# Mutating a nanobody against toxin HigB-2

The target is toxin HigB-2: MLFIETHIFTEDVKELLNDDEYREFQQFMADNPDWGDVIQNTGGLRKIRWAARGKGKRGGVRVIYYHKVTESQIRLLLIYKKGVQDDLSEGDKRQLRALTEGW

The starting nanobody, numbered sequentially along the chain: QVQLVESGGGLVQAGGSLRLSCAASGSISDFFSTGWYRQAPGKQRELVAVILRGEGPGYADSVEGRSTISSDNAKNTVYLQLSSLKPEDTAVYYCNARRRNKGGFTPGPEYWGQGTQVTVSS

The two are predicted to dock like this:
């Protein structure tokens, strides 16, 4: 399983997960690439809620990603913690679709 | 808190080109994303182009191959170059931005400019 990160994911994952937690996340994704829920109107992007074992339930993150089945790739787009609003707007989805066209 | 001011619109003949500018009141290095939208009379506002910080741009199908979004951090300005303009490109063009928040991407409020009119005559 190959992991491809956007620049912004690379920056943000360093703020949100330590190296051991990120390794645990990558192993979980390699074993469960389709676990995240499909986001409507984004051309197949998925959202997963995930938390590292042993660090408690409140350490969870949300990851927006794409599973490119034909190439055994997981393309990691965004990572964040839950805020006041957790849902993507229709405008957010249109922007993400445009950015990921041809993935 | 962020102010966006569009400029560069005007009247242009079909087949012509325009470069739209969006000047920001804050540092654009604080932006998570920037985009351009347009609204024709009686139509819903639609996406034209978007850039996510550090990634390549995305375009709506209607303008792909005819537009380029770019930025100049030193001038705090985002550009939309439009070429091969058609009468159906006539609209008010709006700049849009989202600041980068601590803790990564966050769904939330966006900032909008007042718009600049682009009119394409046949």
């Amino acid at each position: 399983m190959l992991f491809i990160e956007t620049h912004i994911f690379t920056e943000d994952v360093k703020e949100l997960l330590n190296d051991d937690e990120y390794r645990e996340f990558q192993q979980f994704m390699a074993d469960n690439p389709d676990w995240g829920d499909v986001i409507q109107n984004t051309g197949g992007l998925r959202k997963i809620r995930w938390a590292a074992r042993g660090k408690g339930k409140r350490g969870g993150v949300r990851v927006i990603y794409y599973h490119k089945v034909t190439e055994s790739q997981i393309r990691l787009l965004l990572i964040y913690k839950k805020g006041v609003q957790d849902d993507l707007s229709e405008g957010d989805k249109r922007q993400l679709r445009a950015l990921t066209e041809g993935w | 808190q962020v102010q966006l001011v569009e400029s560069g619109g005007g009247l242009v003949q079909a087949g012509g080109s325009l470069r739209l500018s969006c000047a920001a009141s804050g540092s654009i290095s604080d932006f998570f994303s920037t985009g351009w939208y347009r609204q024709a009379p009686g139509k819903q506002r639609e996406l034209v182009a978007v850039i996510l910080r550090g990634e390549g741009p995305g375009y709506a199908d209607s303008v792909e191959g005819r537009s380029t979004i770019s930025s100049d951090n030193a001038k705090n300005t985002v550009y939309l170059q439009l070429s091969s303009l058609k009468p159906e490109d006539t609209a008010v063009y709006y700049c849009n931005a989202r600041r980068r928040n601590k803790g990564g991407f966050t769904p939330g409020p966006e900032y909008w400019g007042q718009g600049t009119q682009v009119t394409v005559s046949s």

Every structure and outcome here comes from computation, not from measurement.

## Step 1: E55L

E55L in CDR2 is predicted to be damaging. Glu55 rests against target Thr6 and hydrogen-bonds to the backbone of target His7. Leucine keeps the Thr6 contact and reaches target Leu99 and Trp103, but the extra packing apparently does not repay the lost bond.

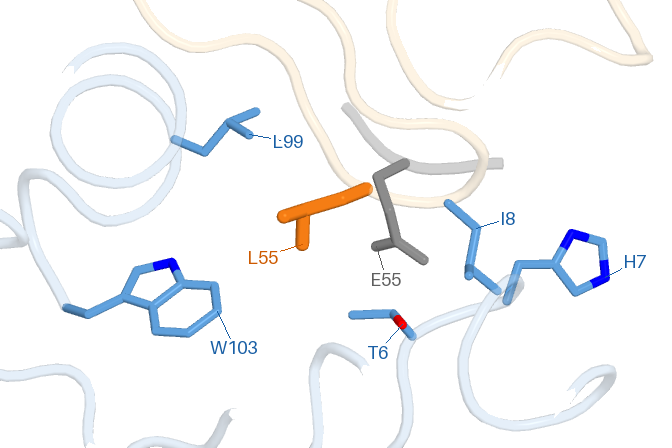
E55L with the old side chain in gray, the new one in orange, and target Thr6, His7, Ile8, Leu99 and Trp103 in blue. In every panel, a dashed line is a polar contact in that particular model; some don't hold up in repeat predictions, and the text doesn't count them.

## Step 2: P57T

With P57T, the modelled interface deteriorates relative to the start. Proline and threonine both only graze target Leu99, so the effect may be indirect: binder Glu55 gains contacts with target His7 and Ile8, but binder Val50 loses its packing against Leu99.

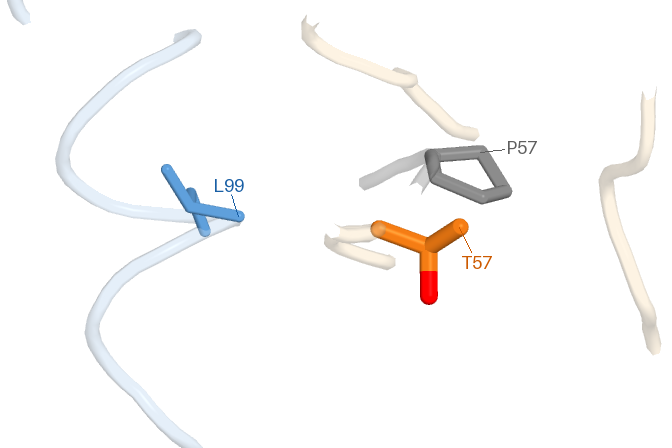
P57T beside target Leu99.

## Step 3: E55Q/Y59E

E55Q/Y59E is predicted to destabilize the complex, so the starting design stays. Gln55 still touches target Thr6 but, like leucine, lacks the bond to the His7 backbone. Binder position 59 remains peripheral, with its new glutamate near target Ala98 and Glu101. Either mutation could be responsible.

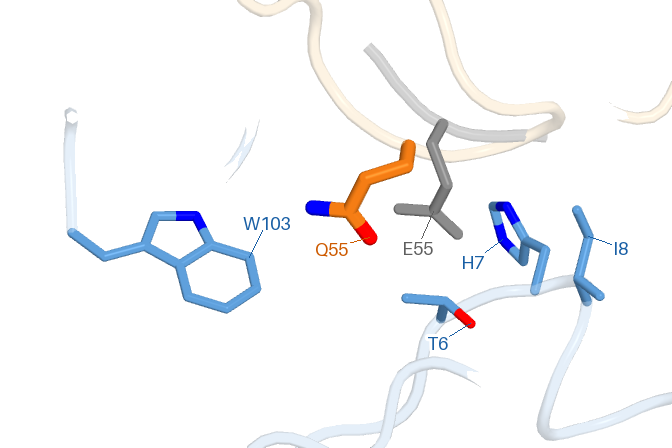
E55Q with target Thr6, His7, Ile8 and Trp103.

## Step 4: S33F/E55L/T106Y

S33F/E55L/T106Y is predicted to be advantageous and becomes the best design so far. In CDR1, Ser33 hardly reaches target Gln95, whereas phenylalanine lies against Asp92, Gln95, Leu96 and Leu99 on that helix. In CDR3, Thr106 has no steady partner. Tyrosine packs against target Tyr80, Leu88 and Asp92, hydrogen-bonds to Asp92, and pairs its backbone with those of target Lys81 and Gly83.

The pose shifts, and binder Leu55 sits on target Leu99. Since E55L alone is unfavorable, the aromatics probably drive the gain by filling unused space, though neither is tested separately.

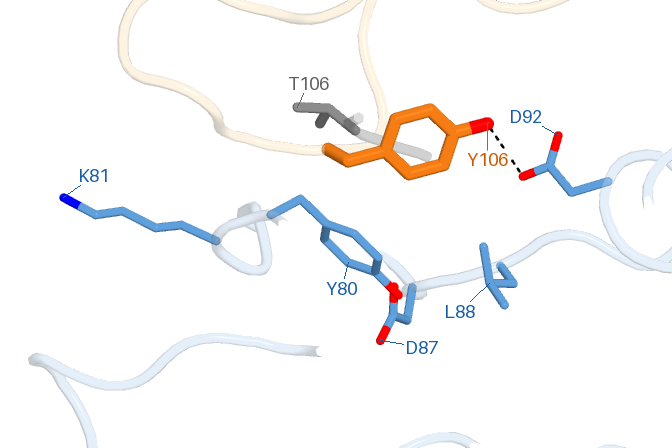
T106Y with target Tyr80, Lys81, Asp87, Leu88 and Asp92.

## Step 5: R100T/F105L/P107T

The modelled interface deteriorates with R100T/F105L/P107T. Threonine cannot replace Arg100's salt bridge to target Asp12. Binder position 105 moves from target Lys81 to Leu78 and Leu88, and position 107 lets go of target Asp86. The lost charge pair is a plausible cause, but the pose also shifts.

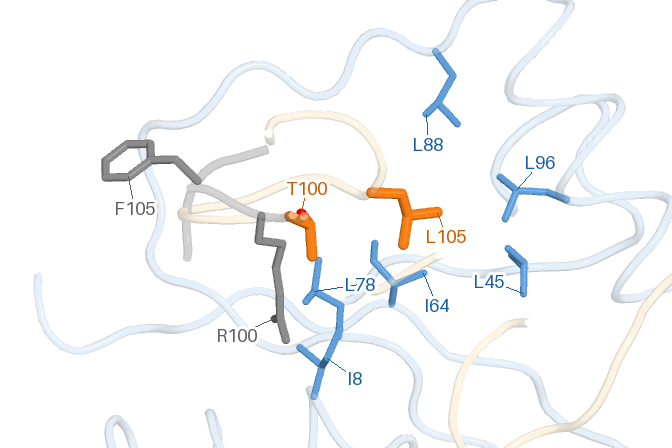
F105L and R100T, with the old binder laid onto the new pose, near target Ile8, Leu78, Leu88 and Leu96.

## Step 6: R100N/G103I

R100N/G103I is predicted to be damaging. Neither new residue holds a steady contact. Gly103 only skims the target to begin with, so suspicion falls on the lost salt bridge from Arg100 to target Asp12, although replacing glycine may also constrain the loop.

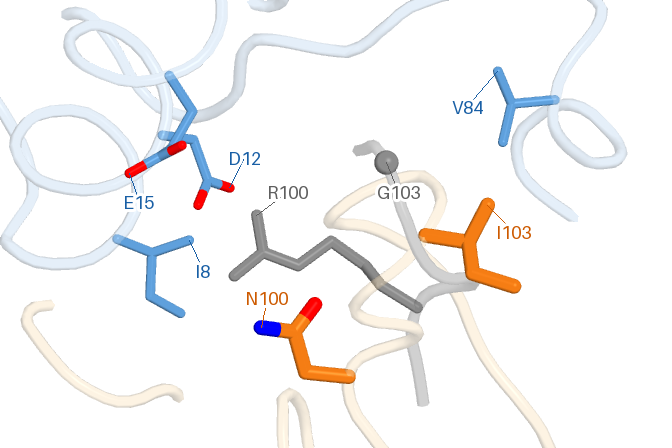
G103I and R100N with target Ile8, Asp12, Glu15 and Val84.

## Step 7: L55Q/R98W/F105V

L55Q/R98W/F105V is predicted to destabilize the complex severely. Tryptophan removes Arg98's salt bridge to target Asp92 and offers little packing in return. Val105 only brushes target Lys81, where phenylalanine packs, and Gln55 trades target Leu99 for Thr6. These losses may add up.

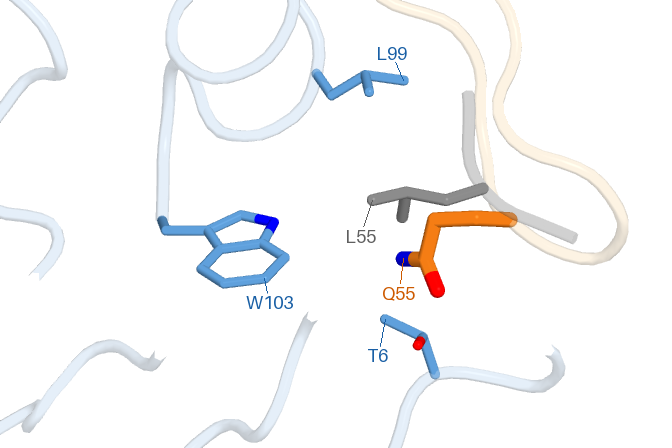
L55Q with target Thr6, Leu99 and Trp103.

## Step 8: F32V/G54D

With F32V/G54D, the modelled interface improves, and both mutations join those from step 4. The smaller Val32 keeps target Ile8 but gives up Leu78. Asp54 packs against and hydrogen-bonds to target His7, which glycine scarcely touches. That new polar contact is an attractive explanation, but valine's share is unknown.

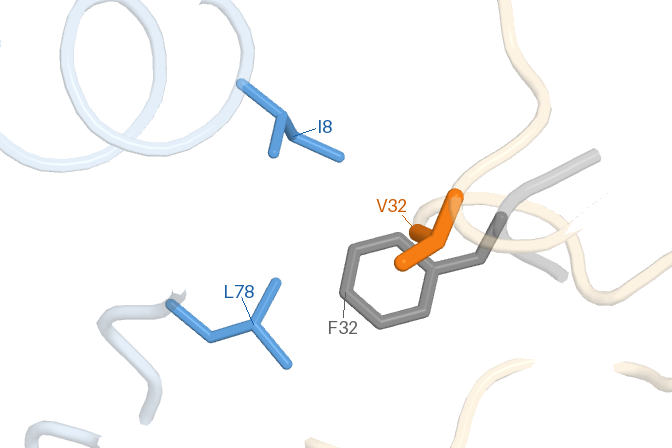
F32V beside target Ile8 and Leu78.

## Step 9: P57R/R100S

P57R/R100S is predicted to be highly damaging. In the best design so far, Arg100 lies on target Ile8 and forms salt bridges with Glu11, Asp12 and Glu15 on the same helix. Short, neutral serine loses all of this, while Arg57 stays at the fringe near target Ala98 and Leu99. Leaving the acidic patch unpaired probably accounts for much of the drop.

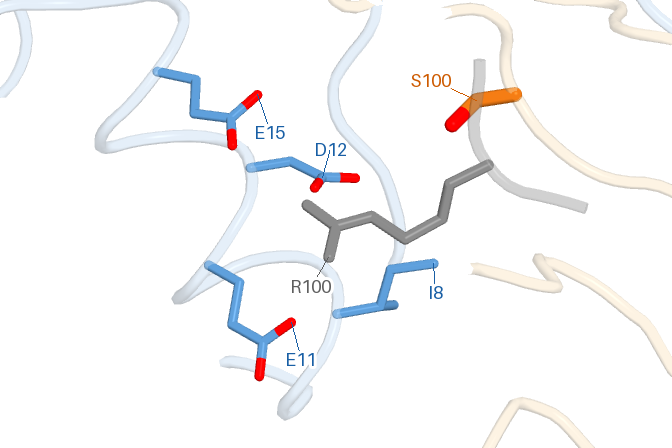
R100S with target Ile8, Glu11, Asp12 and Glu15.

## Step 10: P107M

The modelled interface deteriorates with P107M. Proline only skirts target Asp86 and Asp87, and methionine gains packing on target Gln85. However, binder Asn96 loses its hydrogen bond to target Gln95, and binder Leu52 and Arg100 lose packing. Proline's value may lie in shaping CDR3.

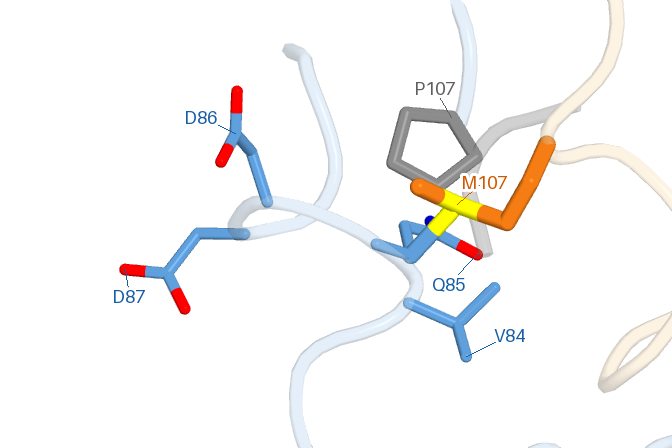
P107M with target Val84, Gln85, Asp86 and Asp87.

## Step 11: D54N

D54N is predicted to destabilize the complex. Asparagine keeps both the packing and the hydrogen bond with target His7, so the local contacts do not explain the result. The charge may matter, or the cost may lie farther away, where binder Arg100 loses target Glu15 and binder Tyr106 loses target Asp87.

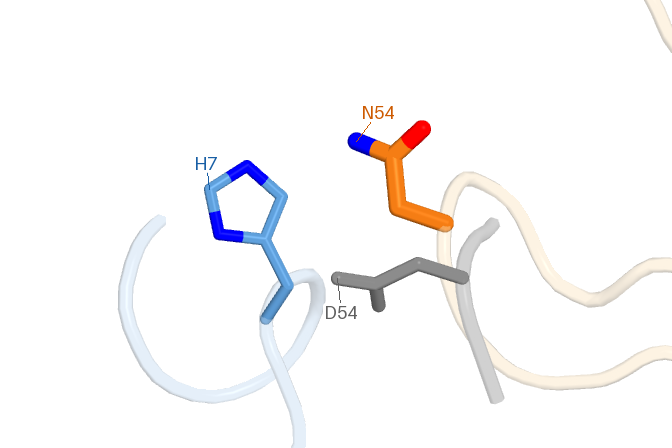
D54N beside target His7.

## Step 12: I51L/R53F/Y106D

With I51L/R53F/Y106D, the modelled interface deteriorates sharply. Asp106 retains none of tyrosine's contacts, and its negative charge likely suits the neighborhood of target Asp87 and Asp92 poorly. Phe53 packs against target Ile8 and Leu78 but loses arginine's salt bridge to Glu11, while binder position 51 has little contact either way. The pose shifts, and binder Phe33 comes off target Leu96 and Leu99.

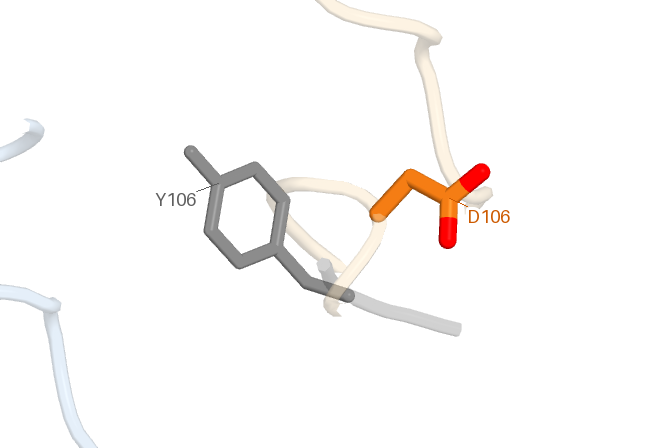
Y106D, with the old binder laid onto the new pose and no target residue close enough to draw.

## Step 13: P107L

P107L is predicted to be damaging. Leucine reaches target Tyr80, but hydrogen bonds disappear between binder Tyr37 and target Gln95 and between binder Gly104 and target Lys81. As with methionine, a local gain comes with losses elsewhere, consistent with a structural role for proline.

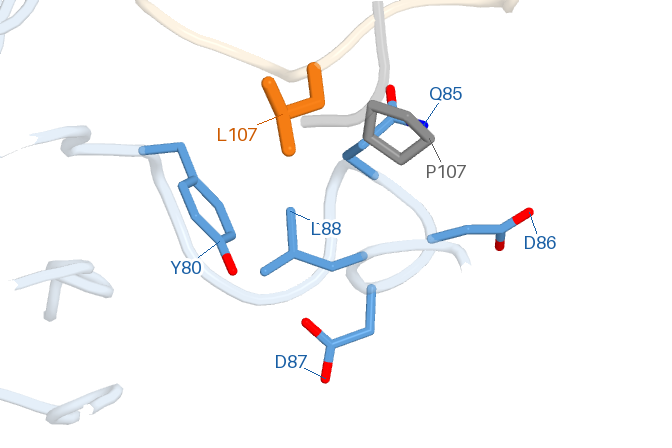
P107L with target Tyr80, Gln85, Asp86, Asp87 and Leu88.

## Step 14: R100Y/Y106T/P107V

R100Y/Y106T/P107V is predicted to destabilize the complex greatly. Tyr100 keeps target Ile8 but offers only a hydrogen bond to Asp12 in place of the salt bridges. Thr106 still touches target Asp92 but loses Tyr80, Leu88 and the backbone pairing. It and Val107 contact target Gln85 instead, apparently a poor exchange.

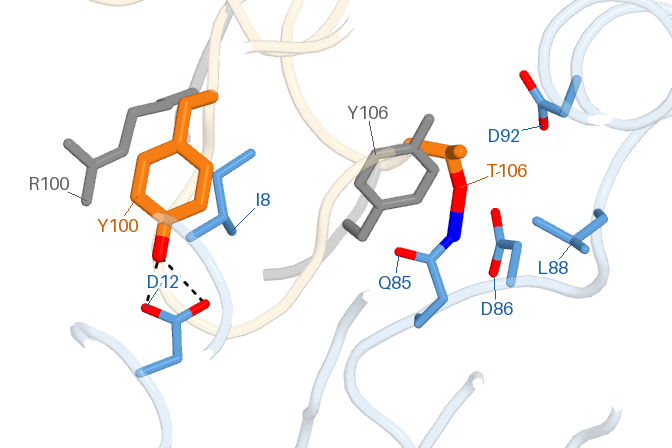
Y106T and R100Y, with the old binder laid onto the new pose, near target Ile8, Asp12, Gln85, Leu88 and Asp92.

## Step 15: R53G

R53G is predicted to stabilize the complex and is carried forward. Glycine gives up arginine's salt bridge to target Glu11 and most of its contact with Ile8. In return, binder Leu52 and Asp54 both reach target Thr6, and Asp54 bonds to the backbone of target His7. Less bulk or a more flexible backbone may let CDR2 settle closer.

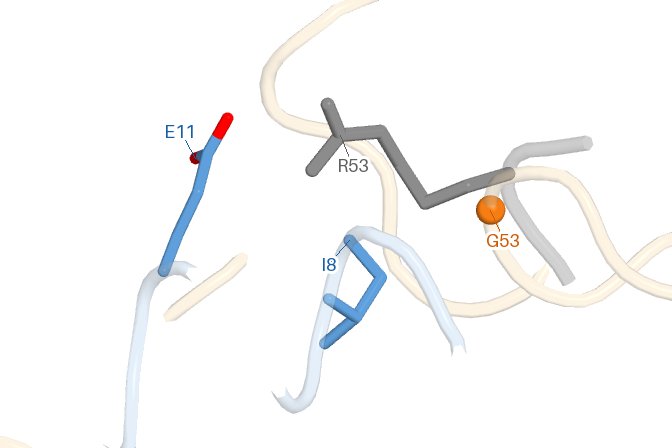
R53G beside target Ile8 and Glu11.

## Step 16: V50G/L52A

The modelled interface deteriorates badly with V50G/L52A. Val50 covers target Gln95 and Leu99, and Leu52 spans target Thr6, Ile8, Leu78 and Leu99. Glycine and alanine hardly reach this surface, probably leaving a gap over a largely hydrophobic patch.

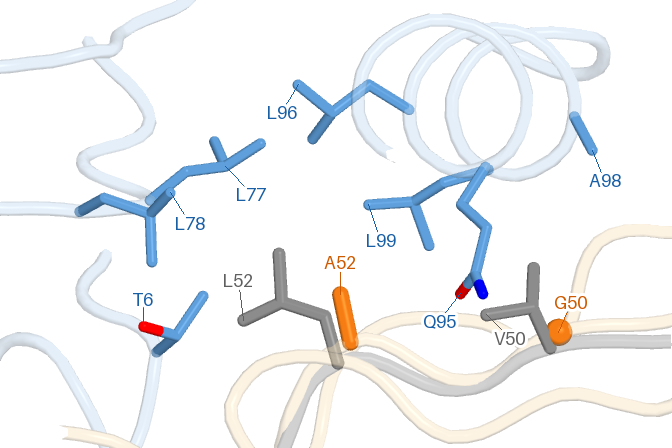
L52A and V50G with target Thr6, Leu78, Gln95 and Leu99.

## Step 17: F33L/V50N/F105D

F33L/V50N/F105D is predicted to be very damaging. Leu33 keeps target Gln95 but loses Leu78, Leu96 and Leu99. Asn50 bonds to the backbone of target Gln95, yet puts a polar group against Leu99. Asp105 holds only target Gly83, where phenylalanine also covers Lys81 and Lys82, and binder Tyr106 loses target Asp92. Reduced hydrophobic packing is the likely common thread.

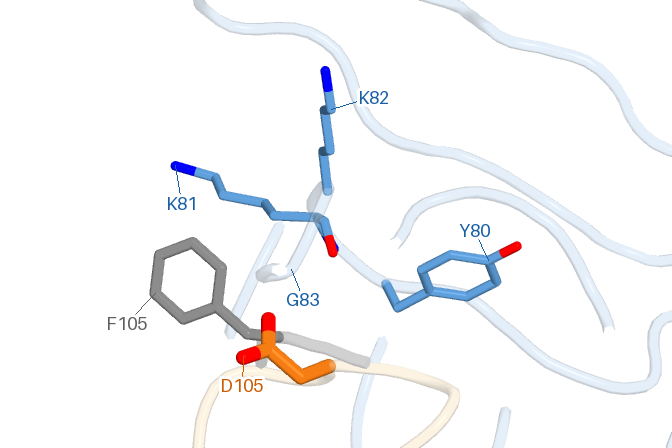
F105D with target Tyr80, Lys81, Lys82 and Gly83.

## The resulting design

The best design overall comes from step 15 and carries F32V/S33F/R53G/G54D/E55L/T106Y. Its interface is confidently modelled and predicted to be far better than the starting one.

Its sequence is: QVQLVESGGGLVQAGGSLRLSCAASGSISDFVFTGWYRQAPGKQRELVAVILGDLGPGYADSVEGRSTISSDNAKNTVYLQLSSLKPEDTAVYYCNARRRNKGGFYPGPEYWGQGTQVTVSS

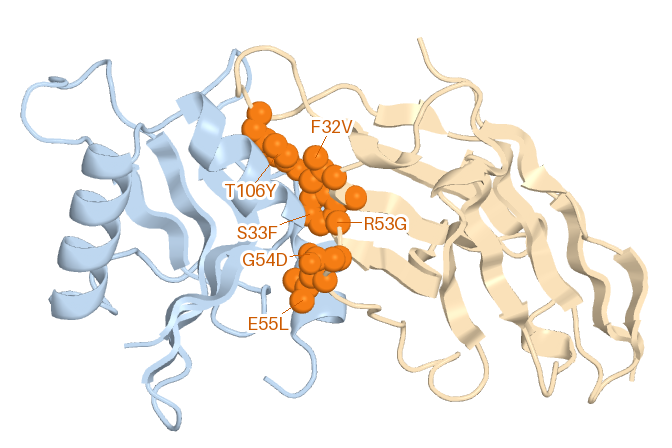
The whole final complex, with the target in pale blue, the binder in pale orange and side chains that differ from the start as orange spheres.

## What HigB-2 wants from a binder

The predictions favor substantial hydrophobic side chains over target Leu78, Leu96 and Leu99, supplied by binder Phe33, Val50 and Leu52. Binder Leu55 extends this patch, though it is unfavorable as a lone change to the start.

In CDR3, they favor arginine at 100 for target Glu11, Asp12 and Glu15, and at 98 for target Asp92. The aromatics Phe105 and Tyr106 cover the target's Tyr80 to Leu88 stretch, with binder Pro107 probably holding the loop in shape. In CDR2, they favor glycine at 53 and aspartate at 54, facing target Thr6 and His7.

The changes to avoid, mostly inferred from combined mutations, are shrinking the hydrophobic core, neutralizing either of those CDR3 arginines, and replacing the aromatics at 105 and 106 with smaller or acidic residues. Judge each contact together with its neighbors: the modelled interface improves when binder Arg53 gives up a salt bridge, and deteriorates when replacements for Pro107 add packing.